Client: What is the target, and where is the binding site?

Consultant: It is a FeoA family protein from Bacteroidota, a family associated with bacterial ferrous iron uptake. The site spans a helical stretch and neighboring loops and strands, mixing hydrophobic side chains with glutamates and glycines.

Client: The target sequence is: MKLSQLNKGEQGIIKEFTDLEMSVKLMEMGCLPGEVIKVERIAPLGCPIAVSISGYQLSLRVQEASTIELI

The starting binder, a nanobody, is: QVQLVETGGGLVQAGGSLRLSCAASGNSISIYWMGWFRQAPGKQRELVAAITRGGRTVYADSVKGRFTISRDNTKGSVYLQMNSLKPEDTAVYYCAALRLEAGRPPRMYWGRGTQVTVSS

Computed backbone of the complex, before any changes:
Amino acid sequence: MKLSQLNKGEQGIIKEFTDLEMSVKLMEMGCLPGEVIKVERIAPLGCPIAVSISGYQLSLRVQEASTIELI
Amino acid sequence: QVQLVETGGGLVQAGGSLRLSCAASGNSISIYWMGWFRQAPGKQRELVAAITRGGRTVYADSVKGRFTISRDNTKGSVYLQMNSLKPEDTAVYYCAALRLEAGRPPRMYWGRGTQVTVSS
């Protein structure tokens, strides 16, 4: 299941990434395999997606969220 | 900086075992996340296993049940126990770590890699 498929309030554990180059960026933003990620809000047009990880928030484009596989 | 040095690679027969070690030089307390990636010839580098600061582990489906990741937070070291090795496990294995340092953005560090070759 991909992060981009979650609705507001849903969460998962990051398993892996489908795009290696994107994964380095995402990991340096805090999207790390093994961490819990929660969708806090989805903007009215469906993008960006506000998520929380380990108590802090960041915004992801749908394109970025679609490369994150969850357990 | 952080320098990551992998050890423990080599040639092994199918069904055998290897234990990889990766040591970080520098301040180990700032290492937040550690993991192992591998790259087989002609393939993209892929995540093999990861371990969070809190000890949660994740594994690629292809190695689950055969490989075990562990870490020593006081030494900044990560280990990969590889059992029941298959020829498909042949790759260069890279250690990776995410460092959090005050006053600097988070940064991913990569080791130089260690070759693992599994013969049939």

Consultant: Numbering is sequential along each chain, without an antibody scheme. Structures and binding effects here are model predictions, so experiments might disagree. Each variant is compared with the reference, the best design so far.

Client: What about W to F at position 33 with R to I at position 56, in CDR1 and CDR2? W33 contacts target M27, L32 and P33, and R56 contacts target I13 and G34. They hydrogen-bond to the P33 and G34 backbones, respectively.

Consultant: This variant is predicted to bind far more weakly, and no reliable pose emerges. Neither new side chain can donate a hydrogen bond, which may matter, but the pair doesn't show which mutation is responsible.

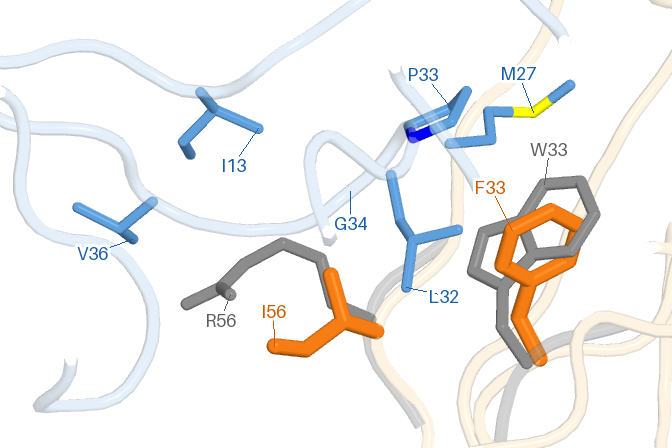
W to F at position 33 and R to I at position 56, overlaid on the earlier pose near target M27, P33 and G34, with old side chains gray, new ones orange and target residues blue. Throughout, dashed lines are the polar contacts of just the one model drawn; the discussion ignores those that don't recur across predictions.

Client: And L to I at position 100? This CDR3 leucine has no consistent target contact.

Consultant: Predicted affinity is essentially unchanged. Isoleucine makes no lasting contact either, so its shape probably matters little in this pose.

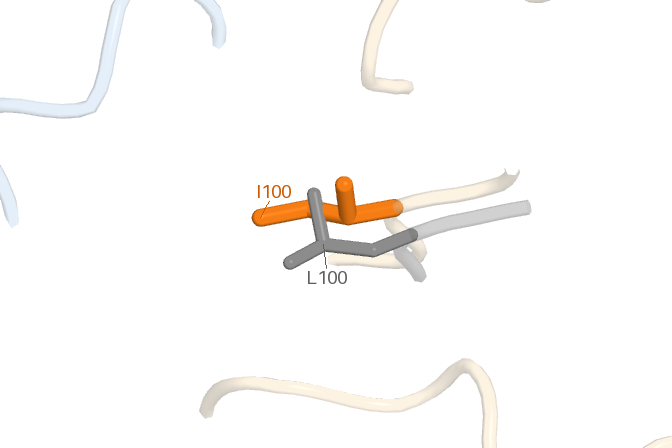
L to I at position 100, with no target residue close enough to show.

Client: V to P at position 58? The CDR2 valine rests against target P33 and G34.

Consultant: Predicted affinity decreases. Proline keeps both contacts, so the cost may lie in its rigid ring and missing backbone NH, which can disturb a strand.

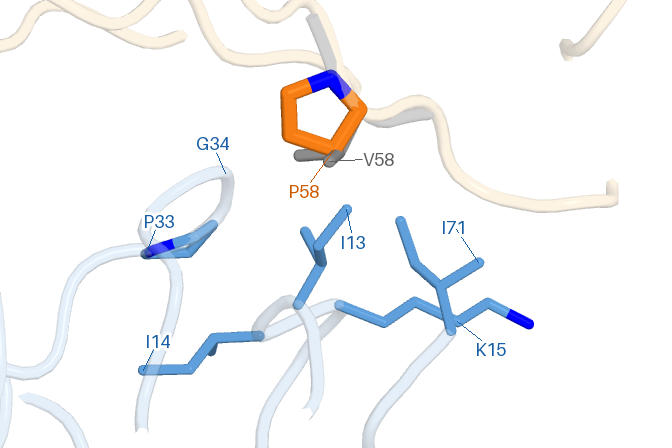
V to P at position 58, near target P33 and G34.

Client: In CDR2, T to I at position 52 with Y to N at position 59? T52 lies against target G34 and E35, while Y59 grazes target K15.

Consultant: The pair is predicted to bind much more weakly. I52 keeps E35 but loses G34, and N59 still only grazes K15. A larger hydrophobic group may fit poorly beside the glutamate, though either mutation could be responsible.

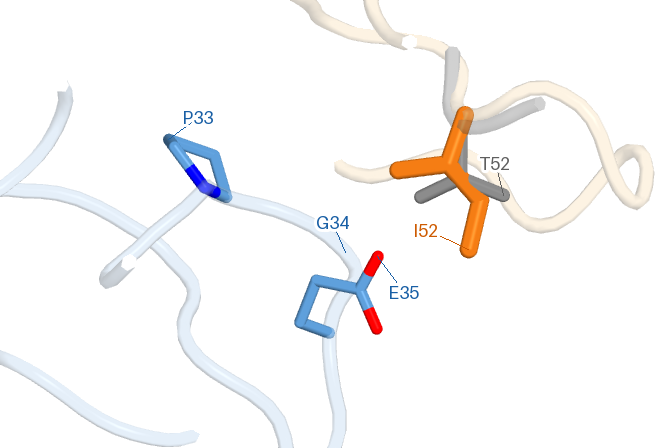
T to I at position 52, near target G34 and E35.

Client: Y to I at position 32? This CDR1 tyrosine touches target L32 and hydrogen-bonds to target S54.

Consultant: There is little change in predicted affinity. Isoleucine loses the bond and only brushes L32, suggesting that the tyrosine contributes little.

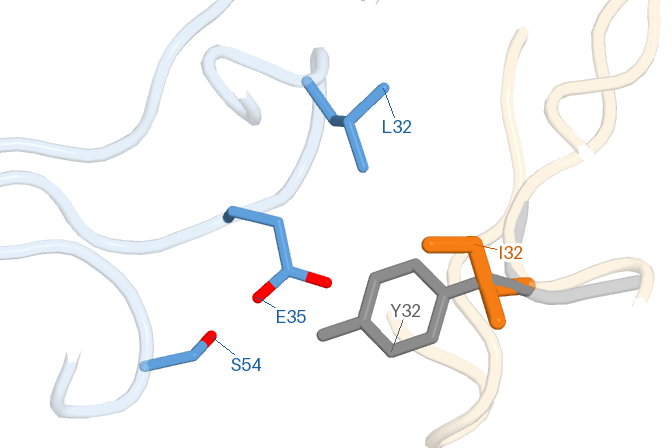
Y to I at position 32, near target L32 and S54.

Client: L to N at position 98, where the CDR3 leucine sits against target E28 and L32?

Consultant: It is predicted to bind more tightly and becomes the reference. N98 keeps L32 and hydrogen-bonds to the target's M27 backbone. Binder L100 now reaches target G30 and L32, while W33 trades target M27 for E35. The new bond and the repacking may both help.

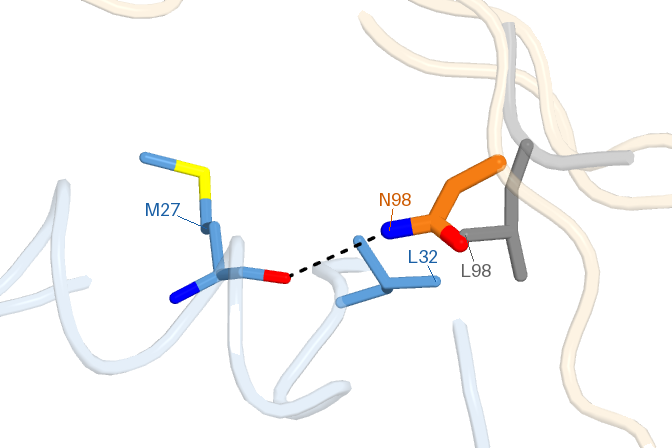
L to N at position 98, with the old binder overlaid on the new pose near target M27 and L32.

Client: What about N to L at position 98 with R to E at position 107? N98 has that backbone bond and the L32 contact. R107, also in CDR3, has no stable target contact.

Consultant: Predicted affinity increases, making this the reference. L98 again meets target E28 and L32, and binder L47, M108 and W110 gain target M27, E28 and V24, respectively. With leucine restored, only E107 differs from the start, so it accounts for the gain over that design. It makes no stable contact itself, so the effect is presumably indirect, perhaps through charge or loop shape.

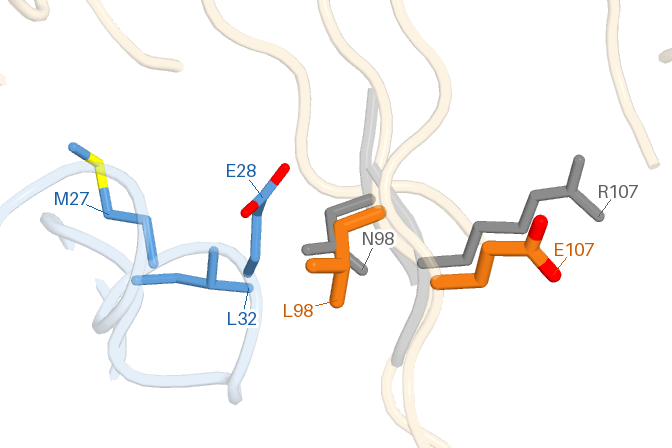
N to L at position 98 and R to E at position 107, with target M27, E28 and L32.

Client: L to V at position 98 with A to T at position 102? L98 touches target E28 and L32, and A102 in CDR3 skims target G55.

Consultant: This variant is predicted to bind more weakly. T102 settles against G55, but V98 retains only L32, and binder L100 loses target G30 and I53. Valine may be too short, although the two effects can't be separated.

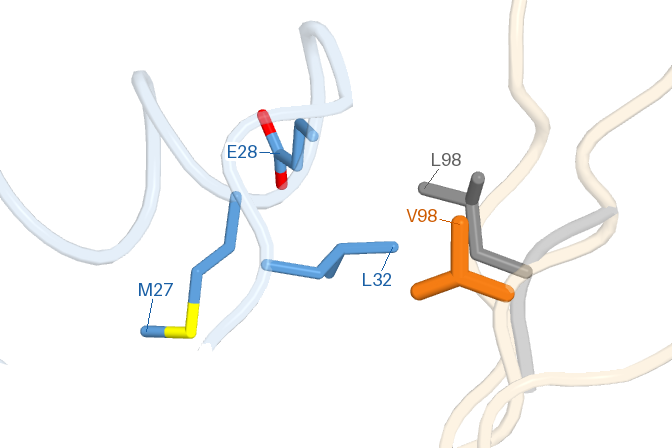
L to V at position 98, near target M27, E28 and L32.

Client: L to V at position 100? The leucine now nestles among target G30, L32, I53 and Y56.

Consultant: Predicted affinity decreases sharply. Valine loses G30, and binder W110 loses its hydrogen bond to target E28. The shorter side chain probably fills this hydrophobic patch less well. Isoleucine was tolerated earlier, but the position wasn't engaged then.

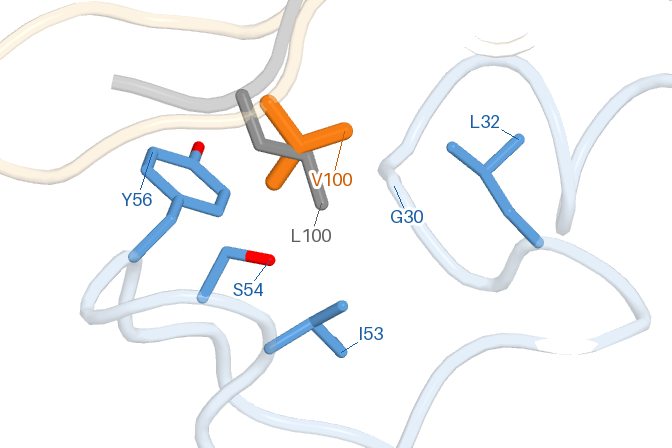
L to V at position 100, among target G30, L32, I53 and Y56.

Client: R to S at position 56, where arginine touches target I13 and bonds to the G34 backbone?

Consultant: Predicted affinity holds about level. Serine makes no persistent contact, so the arginine's interactions appear dispensable.

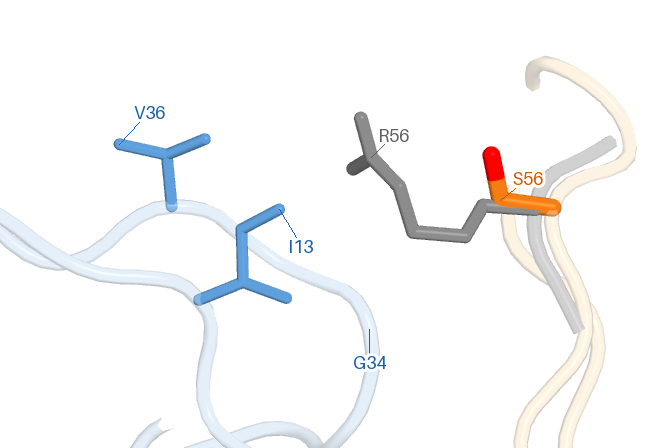
R to S at position 56, near target I13 and G34.

Client: P to D at position 105? That CDR3 proline only brushes target Y56.

Consultant: The variant is predicted to bind about as tightly as the reference. Aspartate is just as peripheral, and its charge probably stays in solvent.

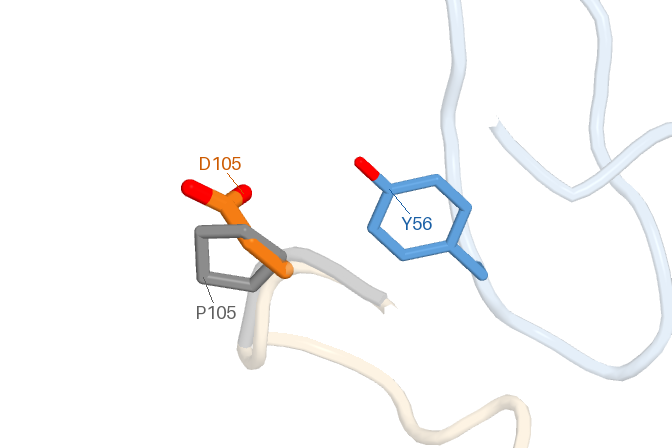
P to D at position 105, near target Y56.

Client: L to P at position 100, the leucine lying against target G30, L32, I53 and Y56?

Consultant: A large decrease in affinity is predicted. Proline keeps only L32, and binder Q44, L47 and M108 lose contacts with the target helix. It likely underfills the patch and may also bend CDR3.

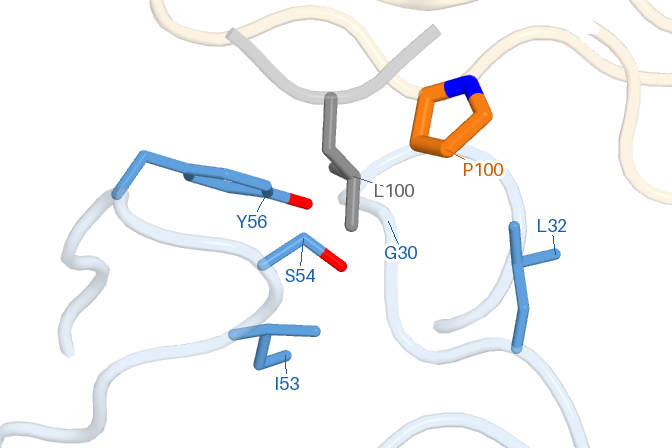
L to P at position 100, among target G30, L32, I53 and Y56.

Client: T to N at position 52, where threonine meets target G34 and E35?

Consultant: It is predicted to bind far more weakly. N52 hydrogen-bonds to E35 but loses G34, and binder L47 and R56 lose target M27 and I13. Isoleucine also lost G34, so threonine's compact size may matter more than an added bond.

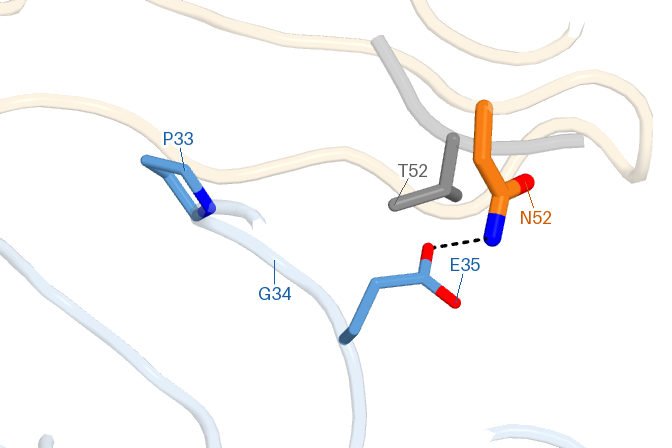
T to N at position 52, near target G34 and E35.

Client: R to F at position 56, replacing the arginine that contacts target I13 and G34?

Consultant: Predicted affinity decreases greatly, with no dependable pose. Since serine is tolerated, the likelier problem is a rigid hydrophobic ring beside the target backbone.

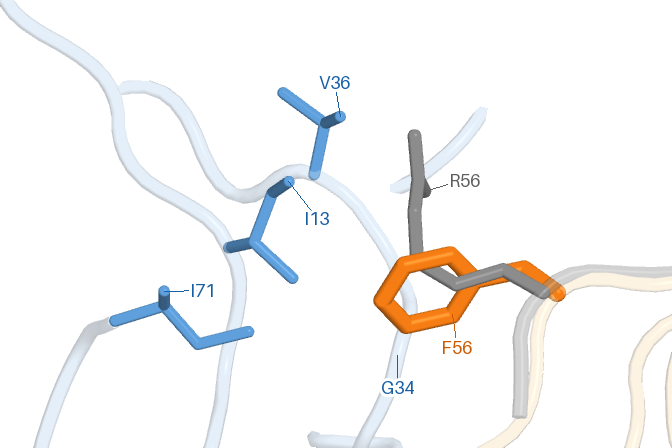
R to F at position 56, overlaid on the earlier pose near target I13, G34 and V36.

Client: In CDR3, R to I at position 104 with P to V at position 106? R104 grazes target Y56, and P106 sits against target M29 and Y56.

Consultant: Together they are predicted to bind much more weakly. I104 remains marginal, while V106 shifts to target E28, which binder L98 loses. Proline may hold the loop against M29 and Y56, but neither mutation appears alone.

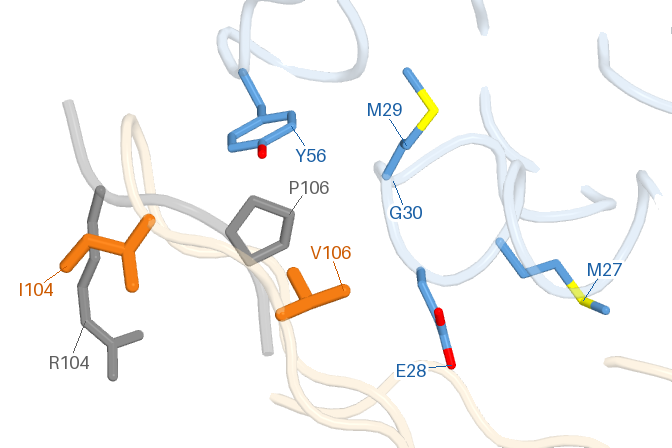
R to I at position 104 and P to V at position 106, near target E28, M29 and Y56.

Client: And R to I at position 56 alone, again replacing the contacts with target I13 and G34?

Consultant: Predicted affinity decreases steeply, and the pose is again uncertain. As with phenylalanine, hydrophobic bulk seems unsuitable here. This mutation might explain the first variant's result, leaving the effect of F33 unknown.

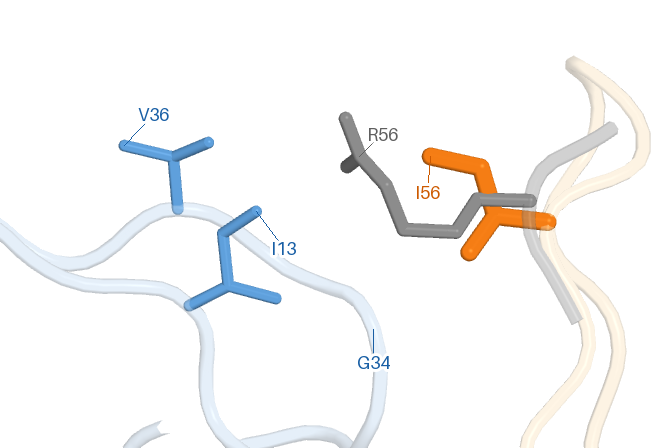
R to I at position 56, near target I13, G34 and V36.

Client: Which design is best overall?

Consultant: The one whose only net mutation is R to E at position 107. It is predicted to bind far more tightly than the start, with a confidently modelled interface.

Its sequence is: QVQLVETGGGLVQAGGSLRLSCAASGNSISIYWMGWFRQAPGKQRELVAAITRGGRTVYADSVKGRFTISRDNTKGSVYLQMNSLKPEDTAVYYCAALRLEAGRPPEMYWGRGTQVTVSS

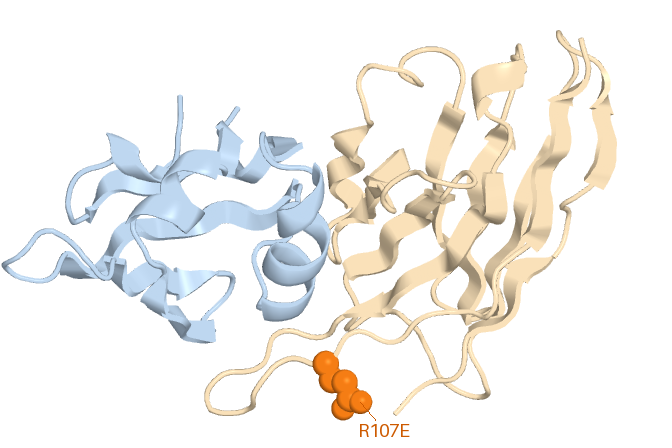
The final complex, with the target pale blue, the binder pale orange and the changed side chain as orange spheres.

Client: So what does this target want from a binder?

Consultant: The predictions favor hydrophobic coverage of target M27, L32, P33, I53 and Y56. On the binder, that means leucine at 100, supported by L98, P106, M108 and framework F37 and L47, though asparagine can also serve at 98. W33 and W110 add hydrogen bonds to the target's P33 backbone and E28.

Along target P33 to E35, they favor compact threonine at 52, valine at 58 and a polar residue, arginine or serine, at 56. Glutamate is preferred over arginine at 107, while 32 and 105 tolerate the changes tried. They disfavor valine or proline at 100, proline at 58, asparagine at 52 and bulky hydrophobic side chains at 56.